# Tuning the interface of a helical minibinder for an acetyltransferase

The target was an acetyltransferase from Cystobacterineae, possibly a single domain of the protein.

Target sequence: MPSDKKPGDWKSRLDELGQRDAENQGKVVVPEQVEWETRLPHESATMGTEILAFDGERRLGHAYLSDRAAGVAWLELLYVIPRARRQGLGAKILRSVESYCSAHGVREIQGEVSINDYTETEEEVEETAAWFEERGFTRRKNGRAHWVISKSIN

Starting binder: MSKEARELLREFEEIYREAIEKGDYEKAIEEFRALIEIIDKYKSDNLDYLKFMAKFFLRRLERELQ

Every structure here was computed, and every statement about binding is inferred from those models, with nothing measured.

The starting design had 66 residues and three helices. Binder L8, I15, L35, I38 and L47 lay along the target helix bearing W10, R13, L14 and L17. On the binder's third helix, Y49, F52 and F56 rested on target strands around H62, Y64, L77 and Y79. Salt bridges were scattered around these patches.

Each step applied one or more swaps to the best design so far, called the reference, and was judged against it.

## Step 1: I20E

Binder I20, in the first helix, had no steady contact with the target. The I20E variant was predicted to bind about as well as the reference, which stayed in place. Glutamate found no partner either, so the new charge probably sat too far from the target to matter.

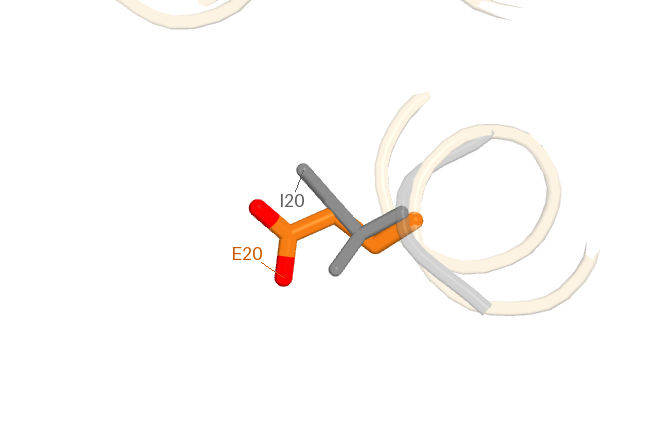
I20E, with no target residue near enough to draw; in all close-ups the old side chain is gray, the new one orange and target residues blue. Only one of the repeated predictions is pictured each time, with dashes for its possible hydrogen bonds; the text counts only contacts that most of the models share.

## Step 2: M1L/L8A

Binder M1, at the chain's start, rested on target R59, while L8 in the first helix lay against target R13. Under M1L/L8A, the predicted interface became weaker, and the pair was dropped. The variant could not be placed reliably on the target. Alanine removes most of leucine's nonpolar surface, a possible cause, but the effects of the two swaps could not be separated.

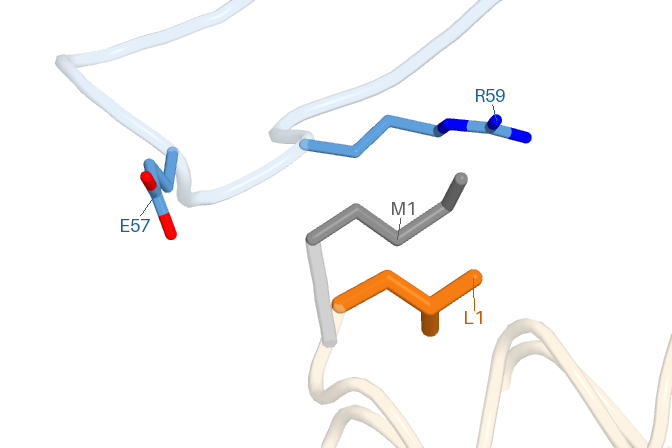
M1L, shown with target E57 and R59.

## Step 3: R59K

The binder's own R59, in the third helix, formed a salt bridge with target D117. The thing to know about R59K is that it left the predicted interaction much as it was, so arginine stayed. The shorter lysine made no steady contact, which suggests that this bridge contributed little.

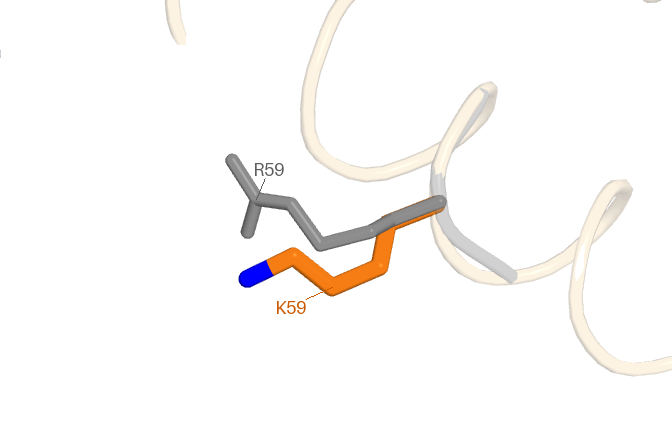
R59K, with no target residue close enough to appear.

## Step 4: D45W

Binder D45, at the start of the third helix, lay against target R58 and I81. The modelled interface after D45W was plausibly less stable, and the swap was discarded. No dependable pose emerged, so the contacts offered no explanation. A bulky tryptophan may simply not fit where a small acid sat beside an arginine.

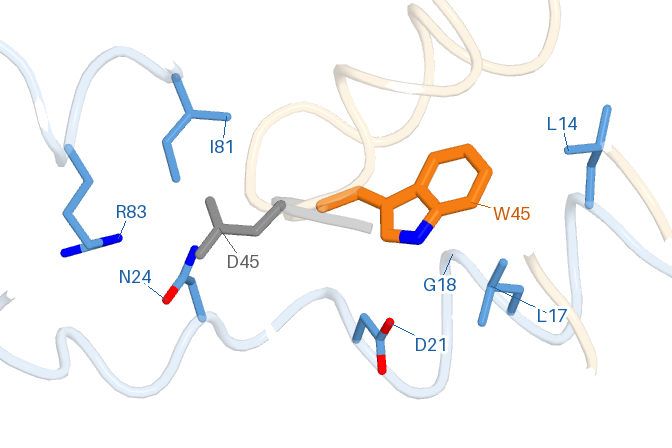
D45W laid onto the earlier pose, among target residues including L17, D21, I81 and R83.

## Step 5: R6E

Binder R6, in the first helix, formed a salt bridge with target E37. R6E greatly improved predicted binding and became the reference.

The glutamate bridged to target R39 and R59 and also packed against the latter. Binder M1 gained a backbone-to-backbone hydrogen bond with target R59, and binder D45 one to the backbone of target R83. The likely lesson is that an existing salt bridge can hide a poor charge match: the old arginine had an acidic partner, but occupied a spot within reach of target arginines.

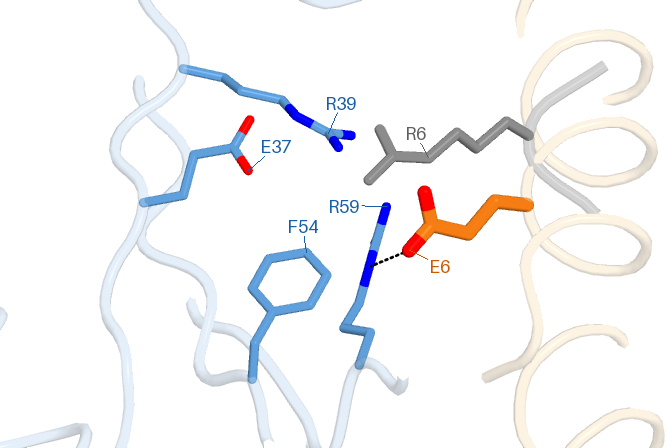
R6E, shown with target E37, R39, F54 and R59.

## Step 6: F12Y/F52M

In the reference, binder F12 in the first helix touched target W10, and F52 in the third lay on target L77, Y79 and Y118. The F12Y/F52M variant was predicted to be a much weaker binder and was rejected.

Both new residues kept the same partners, so their contacts did not explain the drop. Methionine lacks a flat ring to set against tyrosines, and tyrosine brings a hydroxyl that is costly to bury. Either could have been responsible.

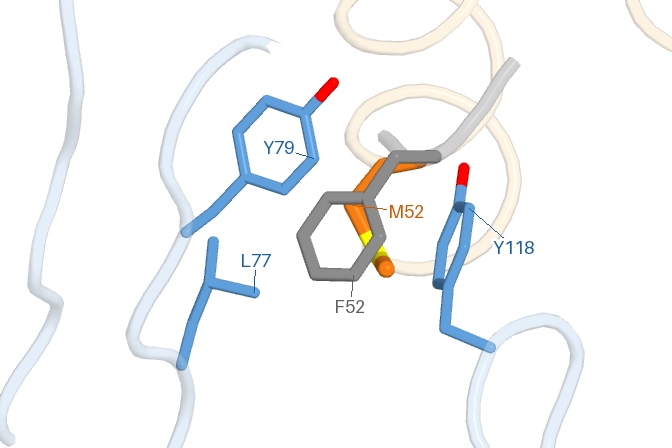
F52M, shown with target L77, Y79 and Y118.

## Step 7: R17K

Binder R17, in the first helix, hydrogen-bonded to the backbone of target S44 and leaned on target A45. Under R17K, the computed interface became neither stronger nor weaker, and the reference stood. Lysine lost the hydrogen bond and only grazed A45, suggesting that little depended on either contact.

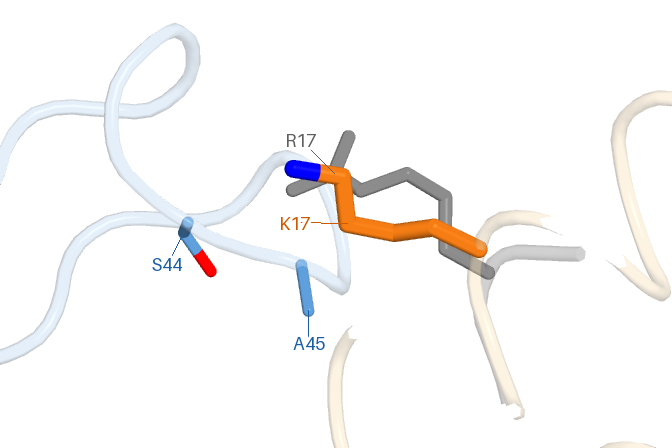
R17K, shown with target S44 and A45.

## Step 8: D48L

Binder D48, in the third helix, hydrogen-bonded to target Y79, formed a salt bridge with target R85 and touched target P82. D48L sharply weakened the predicted interaction and was not kept.

Leucine instead lay against target Y118 and hydrogen-bonded to it through its own backbone. Although similar to aspartate in shape, leucine has no charge or hydrogen-bond acceptor in its side chain. The site probably needs the carboxylate to satisfy the tyrosine and arginine together.

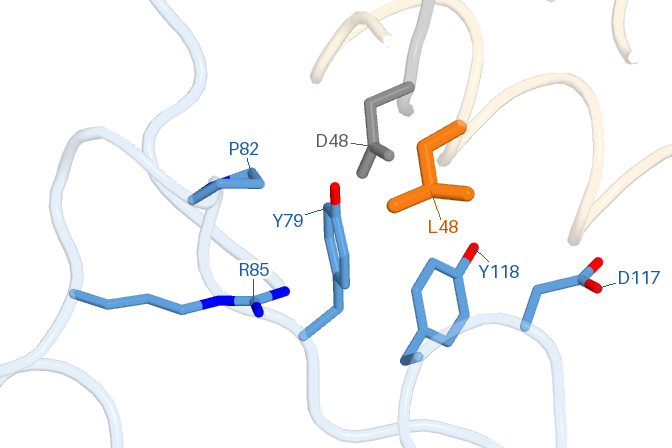
D48L, shown with target Y79, P82, R85, D117 and Y118.

## Step 9: S44T

Binder S44, in the loop before the third helix, touched target D21 and hydrogen-bonded to it. The modelled interface after S44T was plausibly more stable, and this variant became the reference.

Threonine kept the bond and also reached target A22 and Q25. Its extra methyl group probably added packing against the target helix while the hydroxyl went on doing the same job.

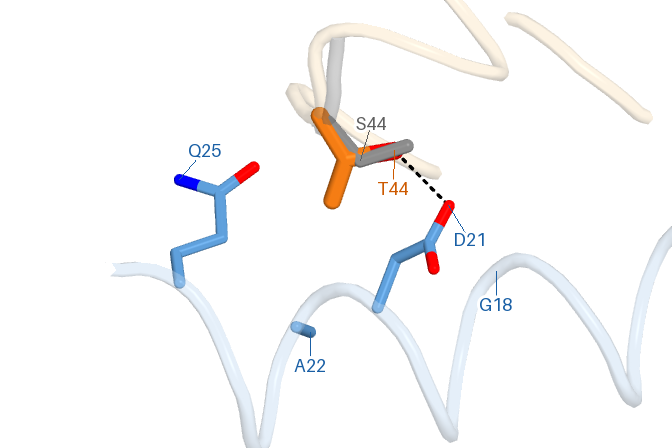
S44T, shown with target G18, D21, A22 and Q25.

## Step 10: M1H/K3S

Binder M1 still held its backbone hydrogen bond with target R59, and K3 in the first helix lay against target E57. M1H/K3S weakened predicted binding by a wide margin, so the reference was retained.

Histidine rested on target F54 without the backbone bond, while serine still touched E57 but offered it no positive charge. Binder D45 also lost its contacts with target P82 and R83. A displaced chain end may have disturbed the wider fit, though neither swap could be singled out.

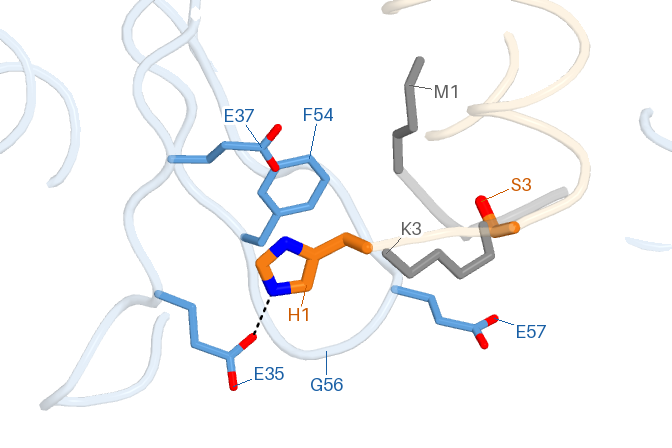
M1H/K3S, shown with target E35, E37, F54, G56 and E57.

## Step 11: L35A/L47M

Binder L35 in the second helix touched target W10, and L47 in the third lay on target L17 and G18. The L35A/L47M variant was predicted to be a stronger binder, and both swaps entered the reference.

Alanine still touched W10, while methionine extended to target L14. Binder L8 also gained contact with target L14 and L17. A smaller residue at one site and a longer, flexible one at the other may have let the target helix settle closer, but the gain belongs to the pair.

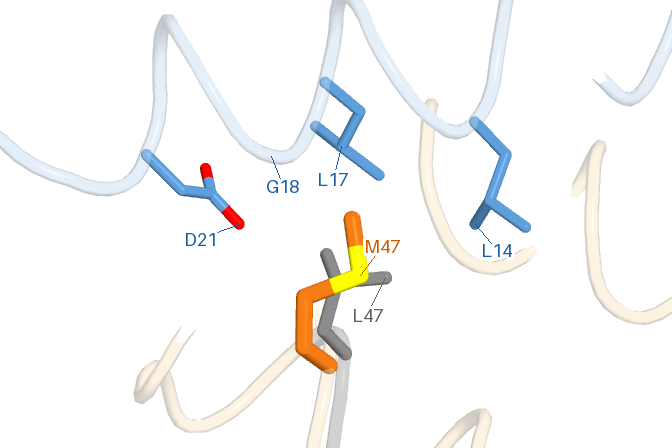
L47M, shown with target L14, L17, G18 and D21.

## Step 12: R63K

Binder R63, late in the third helix, had no lasting target contact. Under R63K, predicted binding held roughly level, and the swap was not adopted. Lysine likewise engaged nothing, as might be expected when the same charge is kept outside the interface.

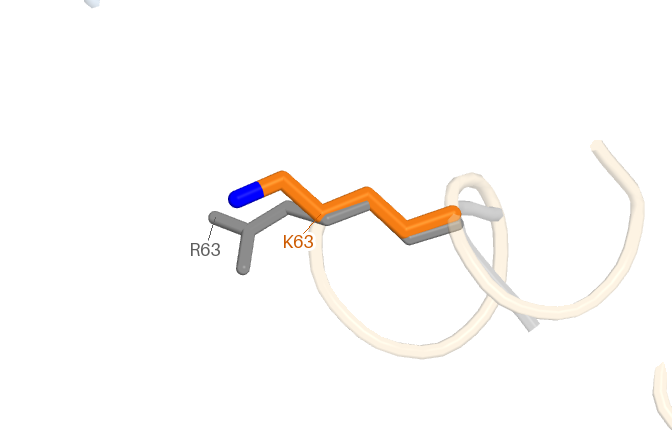
R63K, with no target residue within drawing range.

## Step 13: K55R

Binder K55, in the third helix, lay against target D117 and formed a salt bridge with it. K55R left the predicted interaction essentially alone, so lysine remained. Arginine reproduced both contacts, and either positive side chain apparently served.

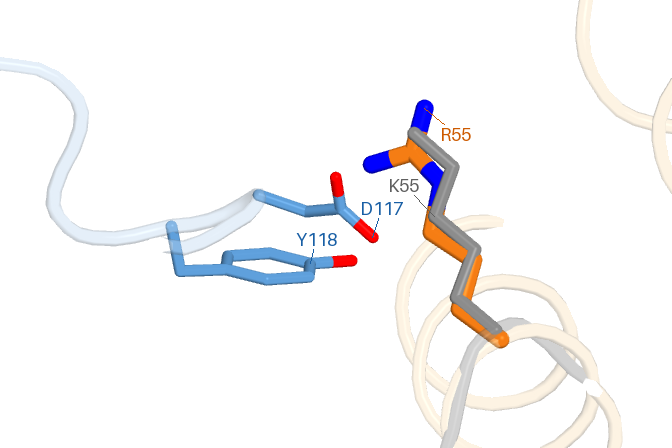
K55R, shown with target D117 and Y118.

## Step 14: M1H

This swap changed only binder M1, whose backbone was bonded to that of target R59. The modelled interface after M1H was plausibly less stable, and methionine stayed.

Histidine only brushed target L17 and E57, and the backbone bond was again lost. Any residue has the backbone atoms for that bond, so methionine may help by positioning the chain end. M1H probably contributed to the loss in step 10, although the reference had changed since then.

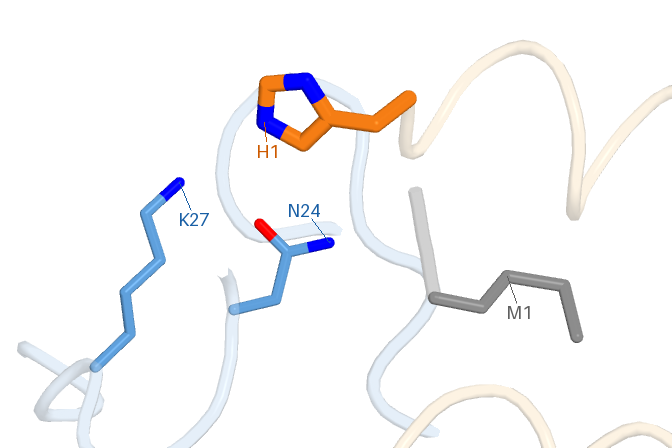
M1H, shown with target N24 and K27.

## Step 15: I15F

Binder I15, in the first helix, packed against target W10. I15F had no clear effect on predicted binding and was not carried forward. Phenylalanine still met W10, but binder L8 lost contact with target W10 and L14. The larger ring may have traded one piece of packing for another.

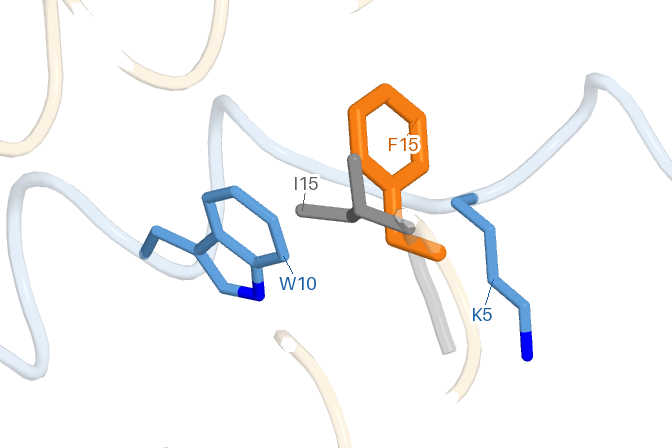
I15F, shown with target K5 and W10.

## Step 16: K41R

Binder K41, in the second helix, formed a salt bridge with target D15. The K41R variant was predicted to bind no differently from the reference, which was kept. Arginine made the same bridge, so the shape of the charged group seemed unimportant.

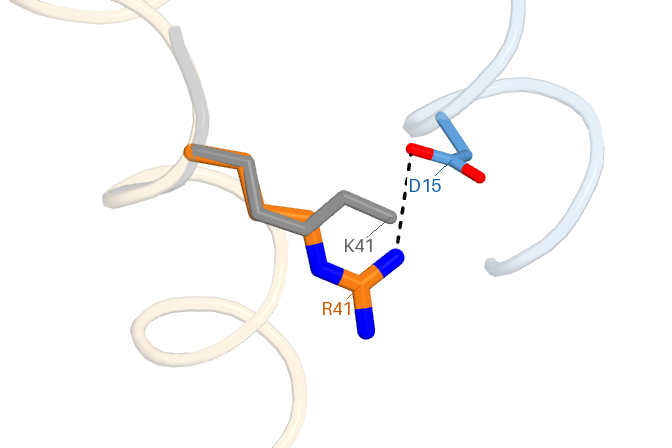
K41R, shown with target D15.

## The resulting design

The best design was the one from step 11, carrying R6E/L35A/S44T/L47M. It was predicted to bind far better than the start, with a confidently modelled interface.

Final binder: MSKEAEELLREFEEIYREAIEKGDYEKAIEEFRAAIEIIDKYKTDNMDYLKFMAKFFLRRLERELQ

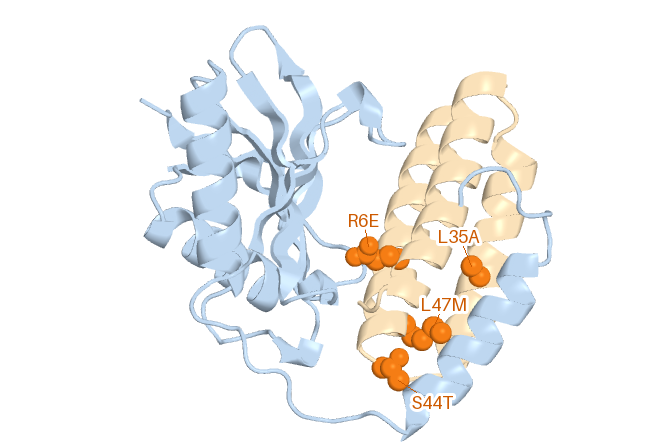
The whole final complex, with the target pale blue, the binder pale orange and side chains that differ from the start as orange spheres.

## What this target wants from a binder

The predictions favored nonpolar cover for target W10, L14 and L17, supplied by binder L8, F12, I15, I38 and M47, with methionine at 47 favored alongside alanine at 35. Binder Y49, F52 and F56 covered the target's strands with aromatic rings, though none was tested alone.

The clearest predicted preferences were for acids facing target arginines: glutamate at binder position 6 by target R59, and aspartate at 48 by target Y79 and R85. The models also favored threonine at 44, bonded to target D21, and methionine at 1. Lysine and arginine were interchangeable at binder positions 17, 41, 55, 59 and 63.

The predictions argued against arginine at binder position 6, histidine at 1, tryptophan at 45 and leucine at 48, as well as the pairs M1L/L8A and F12Y/F52M.